A methionine in a loop of ferredoxin from Streptomyces vinaceus marks the site studied here. A cysteine and a glutamine flank it, with aromatic rings and a short, charged helical stretch nearby. The binder is a nanobody, numbered sequentially along its chain rather than by an antibody scheme.

Target sequence: MITPYWDPMPTARRLLSLEGAPYATFGTPVFQGEWADRNWRNVPGPFYGADTDCMQFGRDHAPGHVAFDDFHEFVYRQPVNERETEALVTAAGWEPYNNYAWDGDAHWTVEGVRTWWRERGRVREWAVAAAAEWSSYTENPSSEPQDHPVLG

Starting nanobody: QVQLVESGGGLVQAGGSLRLSCAASERTSDIYPAGWFRQAPGKEREFVAAISGSGDRTDYADSVKGRFTISRDNNKNTISLQMNSLKPEDTAVYYCAASLLDTDSDYVPFKIHWGQGTQVTVSS

This is the structural model for those sequences.
Amino acid sequence: MITPYWDPMPTARRLLSLEGAPYATFGTPVFQGEWADRNWRNVPGPFYGADTDCMQFGRDHAPGHVAFDDFHEFVYRQPVNERETEALVTAAGWEPYNNYAWDGDAHWTVEGVRTWWRERGRVREWAVAAAAEWSSYTENPSSEPQDHPVLG
Amino acid sequence: QVQLVESGGGLVQAGGSLRLSCAASERTSDIYPAGWFRQAPGKEREFVAAISGSGDRTDYADSVKGRFTISRDNNKNTISLQMNSLKPEDTAVYYCAASLLDTDSDYVPFKIHWGQGTQVTVSS
Repeated sequence: MITPYWDPMPTARRLLSLEGAPYATFGTPVFQGEWADRNWRNVPGPFYGADTDCMQFGRDHAPGHVAFDDFHEFVYRQPVNERETEALVTAAGWEPYNNYAWDGDAHWTVEGVRTWWRERGRVREWAVAAAAEWSSYTENPSSEPQDHPVLG
Repeated sequence: QVQLVESGGGLVQAGGSLRLSCAASERTSDIYPAGWFRQAPGKEREFVAAISGSGDRTDYADSVKGRFTISRDNNKNTISLQMNSLKPEDTAVYYCAASLLDTDSDYVPFKIHWGQGTQVTVSS
């Protein structure tokens, strides 16, 4: 059975409107990244990492969705339910520059997605190299690069 | 469990300098990103500075850029924050944080560790 499309934006907006701003760890707005600064590794979808800092807190909060290239974080898997959306919003709020963004749907075009798909080999090649380096830390080389890319 | 321990805090006059250090209680990883955060009474914790695992990238909050310098010594597994031209607004508890390899976890290989904090007080 094919899983229906699920729009994360209503959930994300609700979470960020909660009293006390529980996801705004470093102030508001949580999403102030700019499309021009997006990490080239981001997959198509509403969320993306832009000029984020190098602390890499996002991997502790949303390891199934965000990764990093030693300098910047990026989204490698878009959320498909409320729990995953909360994890990603949490990761974004823990990024000290607040440089994740959530306006990807206003920027991704059909042509842009097709171009990304044609060029996705670059991400795979990067992820394979990163996984090899990551394996030297953990003695477990079985991780697929695109599932858990690690930059140490 | 690994703990981060800050040192070097104290009382200093405005315009002065302090150097904070942060060390892990035991060696757990060769390379990790780390940073400094601070919290003044009645205010939110704020970002101060970060350094990548390799040391090739540093990031600073706008309020400290040009005055503070983060550095690391991978041989000693320590992170330092040199604070120059200190202002009364820099008064806060300073915390170090690092993303360290968590060998006690079966799934999550890195976990954020926080220090207990060191007080910095800058008098007029």

Every structure and every effect on binding described here comes from calculation, not experiment.

In the starting design, nanobody framework residues F37 and F47 together cover target F26, M55, F57, P96 and Y97. CDR2 lies along target T52 to M55, and CDR3 reaches target R59 and D60. Each variant is built on the baseline, the best design so far, and compared with it.

## Variant 1: I112L

I112L, in CDR3, underperforms the baseline in silico by a wide margin. Nanobody I112 rests against target F57 and hydrogen bonds through its backbone to target D60. With leucine, no reliable complex is predicted. Hydrophobicity is conserved, so the shifted branch point may matter in these surroundings.

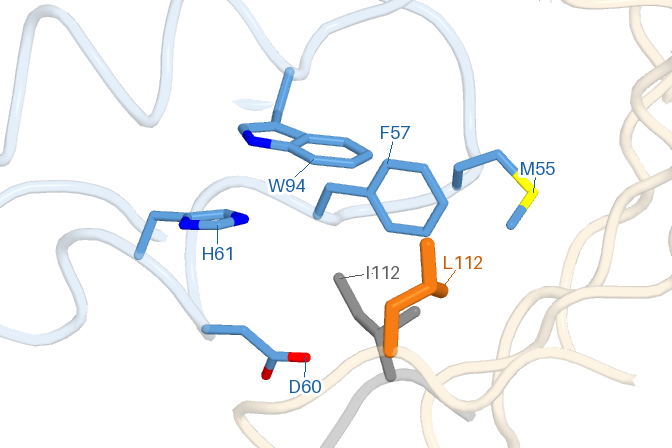
I112L near target F57, D60 and W94, with the old side chain gray, the new one orange and target residues blue. Each close-up shows one of several predicted models, with close polar atoms joined by dashes; the discussion ignores those that don't recur across predictions.

## Variant 2: L101K

With L101K, also in CDR3, the design badly underperforms in silico. The leucine has no stable target contact, yet introducing lysine leaves the binding mode uncertain. The contacts do not explain this.

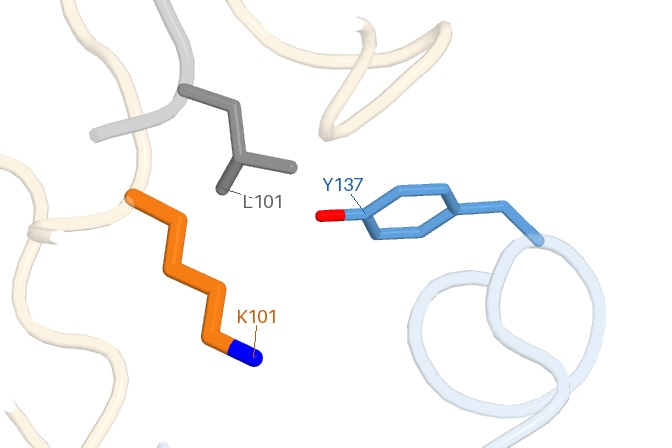
L101K beside target Y137.

## Variant 3: D59F

The CDR2 change D59F underperforms heavily in silico. Nanobody D59 sits against target D53, C54 and Y97 and hydrogen bonds to the C54 backbone. Phenylalanine cannot make that side-chain bond and needs more room, either of which could explain why the variant finds no dependable placement.

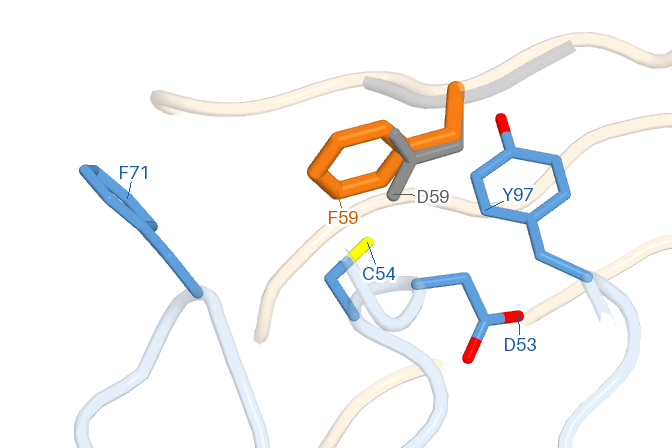
D59F among target D53, C54, F71 and Y97.

## Variant 4: S99E

S99E, in CDR3, greatly underperforms the baseline in silico. The serine only grazes target M55 and D60. Glutamate would bring a second negative charge toward D60, and repulsion is a plausible reason the model cannot settle on a complex.

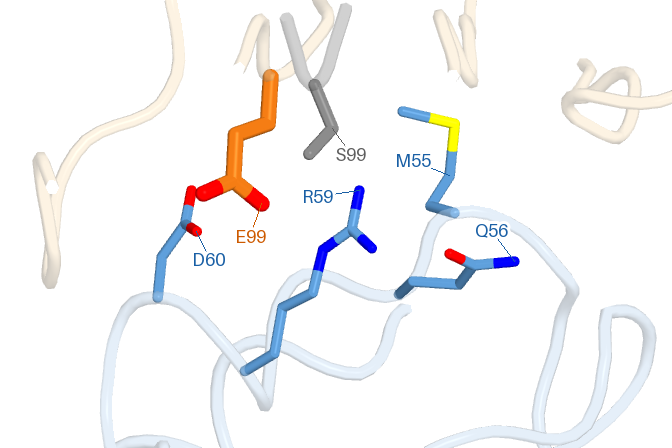
S99E near target M55, R59 and D60.

## Variant 5: I31W

In CDR1, I31W yields a variant that underperforms sharply in silico. The isoleucine makes marginal contact with target Y137. Tryptophan offers more surface, but no convincing arrangement emerges, perhaps because its rigid ring system is hard to accommodate.

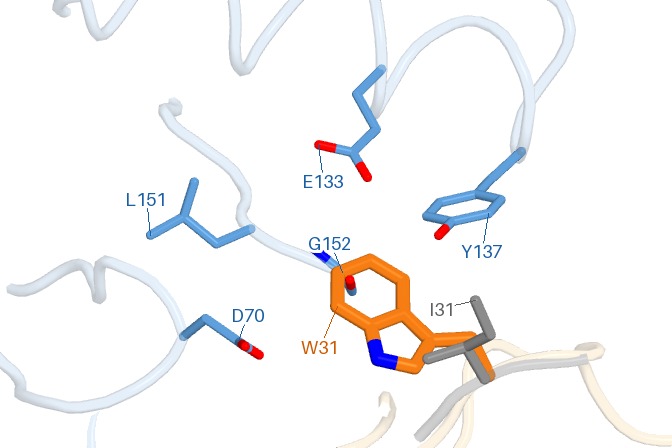
I31W near target D70, E133 and Y137.

## Variant 6: G53N

The variant carrying G53N in CDR2 also underperforms by far in silico. Nanobody G53 has no persistent partner on the target, so lost contacts cannot explain the unreliable complex. Glycine permits backbone angles that other residues resist, and the loop may depend on them.

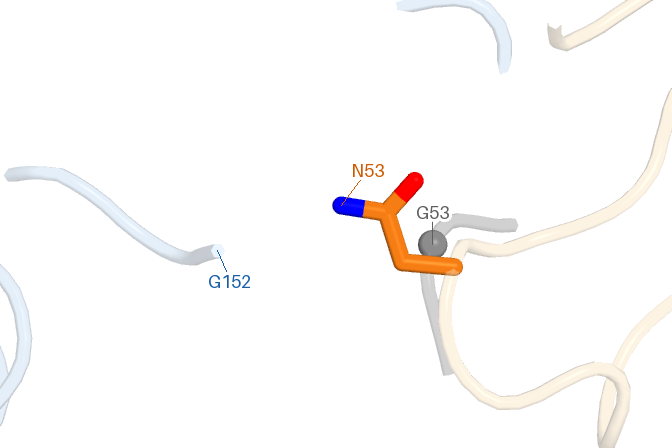
G53N beside target G152.

## Variant 7: G35L, I51V and S99D

Together, G35L in CDR1, I51V in CDR2 and S99D in CDR3 underperform severely in silico. The original residues touch the target lightly: G35 at M55, I51 at C54, and S99 at M55 and D60. The variant has no well-defined binding mode. Another acid near target D60 echoes S99E, but crowding from leucine or the trimming of I51 could also contribute.

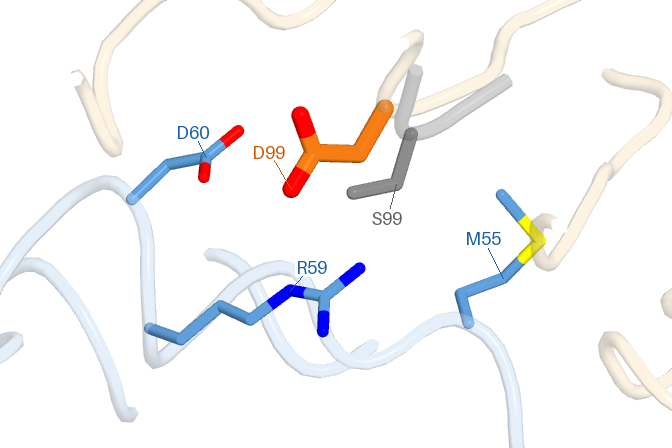
S99D near target M55, R59 and D60.

## Variant 8: S52W

In silico, the CDR2 change S52W underperforms the baseline by a long way. Nanobody S52 just brushes target C54, while the tryptophan variant cannot be placed with confidence. So large a ring may exceed the available space.

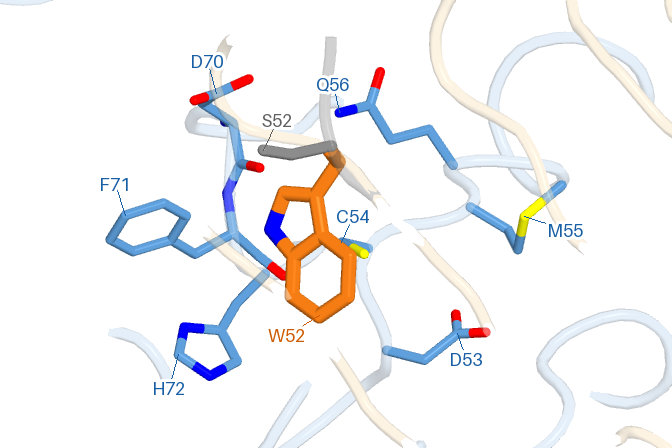
S52W among target C54, M55, Q56 and F71.

## Variant 9: A50K, R57E and I112H

Combining A50K and R57E in CDR2 with I112H in CDR3 gives a design that markedly underperforms in silico. Nanobody A50 and I112 meet target M55 and F57 respectively, while nanobody R57 lies against target C54 and F71 and hydrogen bonds to the backbones of T52 and F71. No trustworthy complex remains. The changes make two hydrophobic contacts more polar and replace a hydrogen bond donor with an acceptor, so any of them could be responsible.

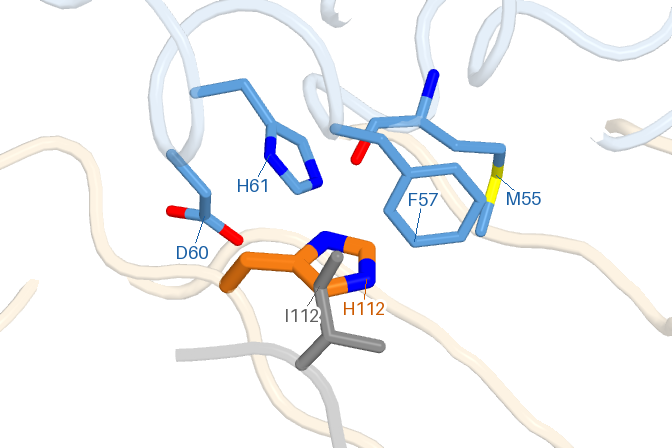
I112H near target M55, F57, D60 and H61.

## Variant 10: S54D, R57L and D59S

Three CDR2 changes, S54D, R57L and D59S, jointly underperform in silico, again by a large margin. Nanobody S54 has no regular contact, but R57 and D59 both bond to the target backbone. Leucine cannot replace arginine's bonds, and serine has less reach than aspartate. These losses may explain the unresolved complex, although no single change is isolated.

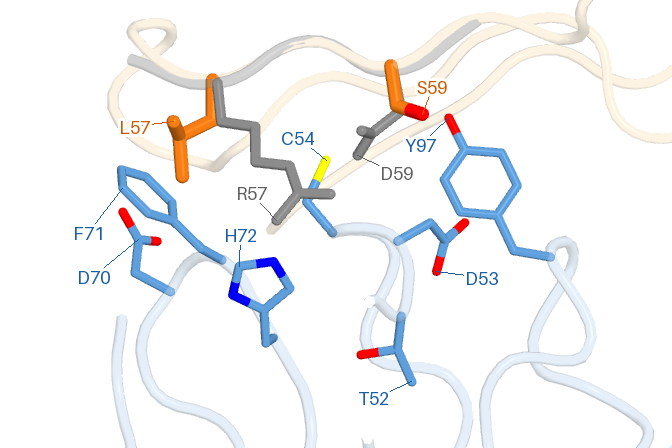
R57L and D59S near target T52, C54, F71 and Y97.

## Variant 11: Y107E

Y107E, in CDR3, outperforms the baseline in silico and is carried forward. Neither tyrosine nor glutamate contacts the target consistently. The nanobody shifts, however, and its S99 gains a backbone hydrogen bond to target R59. The benefit appears indirect, perhaps arising from a different CDR3 conformation.

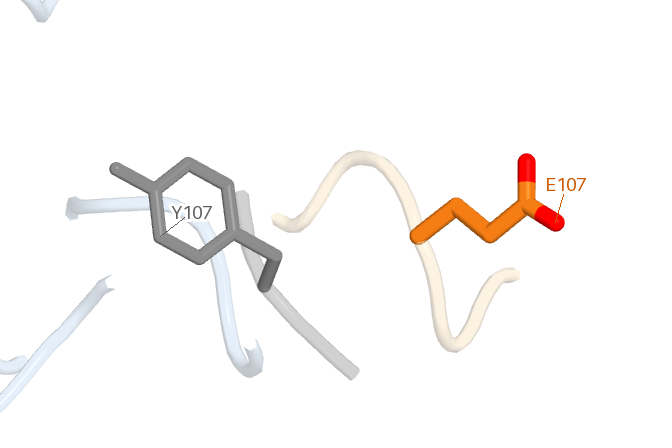
Y107E, with the old binder overlaid on the new pose and no target residue close enough to draw.

## Variant 12: I112L with E107 present

Applied to the new baseline, I112L strongly underperforms in silico. Nanobody I112 now lies against target F57, D60 and W94 and retains its backbone bond to D60. Leucine again leaves the complex in doubt, so E107 alone does not make this change tolerable.

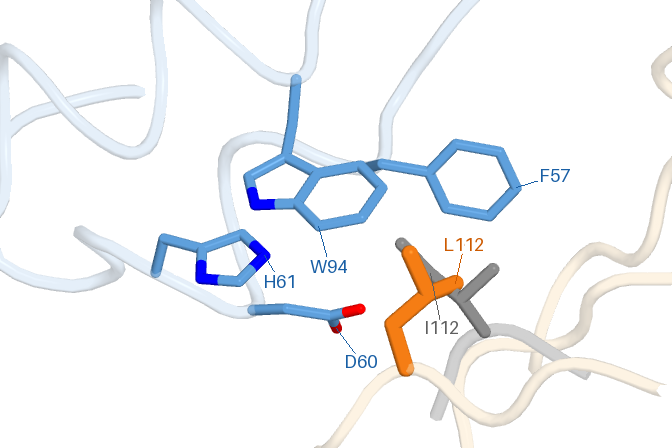
I112L among target F57, D60, H61 and W94.

## Variant 13: D106S and I112L

Pairing the CDR3 changes D106S and I112L produces a variant that far underperforms in silico. Nanobody D106 has no lasting target contact, whereas I112 meets target F57, D60 and W94. As with I112L alone, no credible complex forms. Serine evidently does not compensate, and its own effect is unknown.

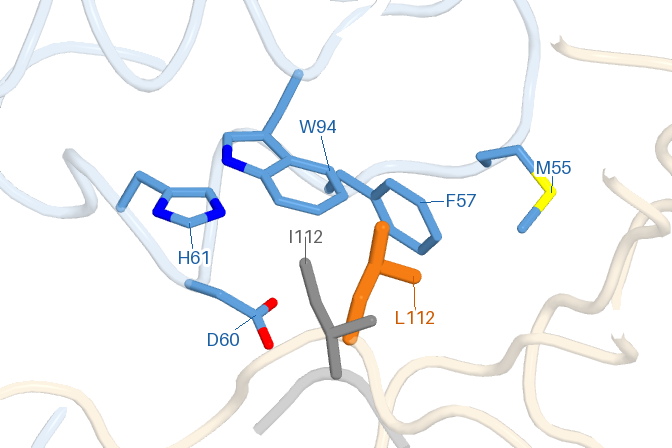
I112L, from the paired variant, near target F57, D60 and W94.

## Variant 14: S99R, D102N and I112L

With S99R, D102N and I112L together in CDR3, the design outperforms in silico and becomes the baseline. Nanobody S99 had come to touch target F57 and hydrogen bond to R59 and D60. Arginine instead forms a salt bridge with target D60 and bonds to the Q56 backbone, despite lying against the like-charged target R59. Nanobody L112 keeps only the contact with target F57, and position 102 stays clear of the target.

As the nanobody shifts, its F47 gains target F26, while its F37 loses target P96 and its F110 loses target R59. The salt bridge plausibly helps, consistent with the poor showing of acids at position 99, but credit belongs to the combination. Leucine at 112 evidently depends on its context.

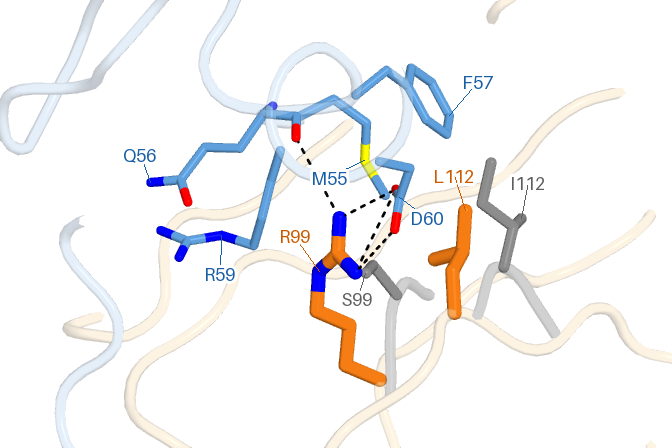
S99R and I112L near target Q56, F57, R59 and D60.

## Variant 15: T28L, S29D and I51V

T28L and S29D in CDR1, combined with I51V in CDR2, underperform drastically in silico. Nanobody T28 and S29 make no sustained target contact, and I51 only skims target C54, so the contacts do not explain why the prediction becomes unreliable. I51V also appears in variant 7, but is never tested alone.

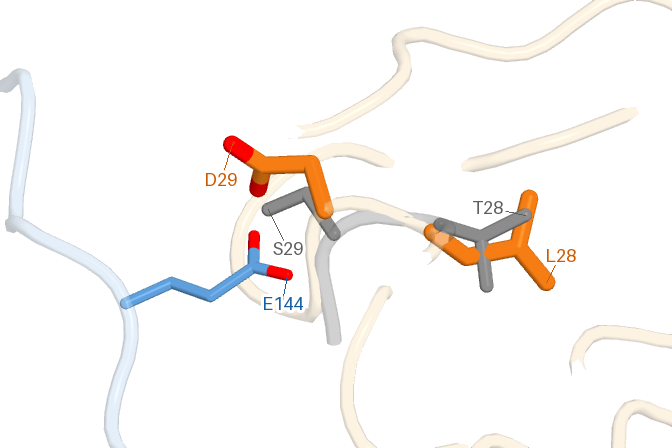
S29D and T28L near target E144.

## Variant 16: P33A and S52L

The pair P33A in CDR1 and S52L in CDR2 outperforms the baseline in silico, and both changes are kept. Nanobody P33 lay across target C54, M55 and Q56, whereas alanine only brushes C54. Leucine at 52 keeps serine's contact with target C54 and adds F71. Nanobody Y32 now touches and hydrogen bonds to target Q56, and framework R45 reaches target F26.

Leucine may fill a space too small for the tryptophan tried earlier, and removing proline may let Y32 settle. Their separate contributions are unknown.

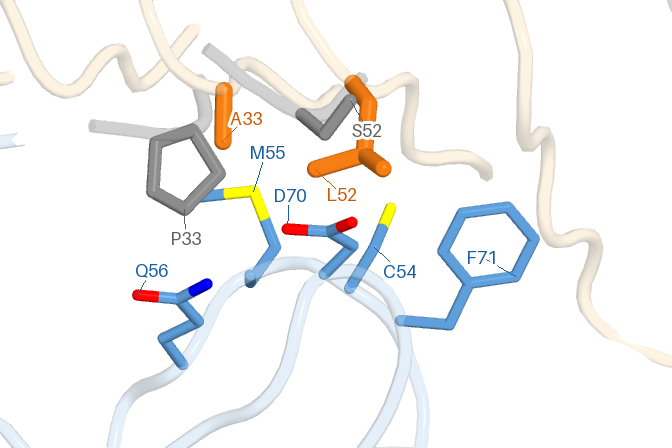
S52L and P33A near target C54, M55, Q56 and F71.

## What the predictions favor

The best design carries P33A, S52L, S99R, D102N, Y107E and I112L. It far outperforms the starting nanobody in silico, with a confidently predicted interface.

Final nanobody: QVQLVESGGGLVQAGGSLRLSCAASERTSDIYAAGWFRQAPGKEREFVAAILGSGDRTDYADSVKGRFTISRDNNKNTISLQMNSLKPEDTAVYYCAARLLNTDSDEVPFKLHWGQGTQVTVSS

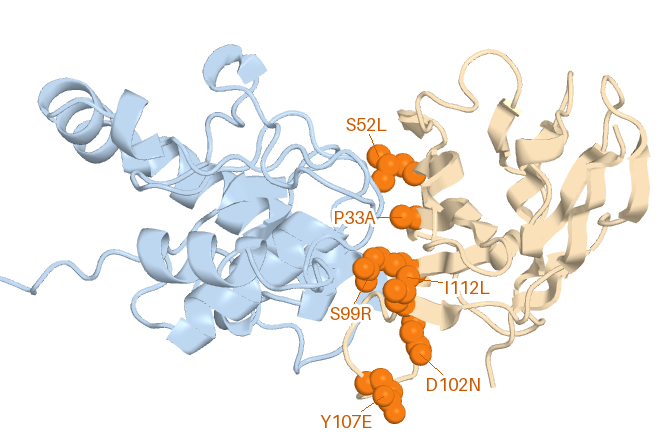
The final complex, with the target pale blue, the nanobody pale orange and the changed side chains as orange spheres.

The predictions favor a hydrophobic center. Nanobody F37 and F47 supply aromatic cover for target F26, M55, F57, P96 and Y97, with small A50 against target M55. Nanobody L112 and W114 meet target F57, and L52 spans target C54 and F71. Further along the site, nanobody L101 and F110 reach target Y137 and W134 respectively.

Around this center, the predictions favor well-placed polar groups. Nanobody R57 bonds to the target backbone at T52 and F71, and nanobody D59 to that of C54. Nanobody Y32 bonds to target Q56, while R99 offers a long, positive side chain to target D60. Glutamate at nanobody 107 is preferred to tyrosine despite making no steady contact.

On the nanobody, the results argue against acids at 99, tryptophan at 31 or 52, phenylalanine at 59, asparagine at 53 and lysine at 101. Combinations that replace R57 also fare poorly, and leucine at 112 is favored only in designs that also carry R99 and N102.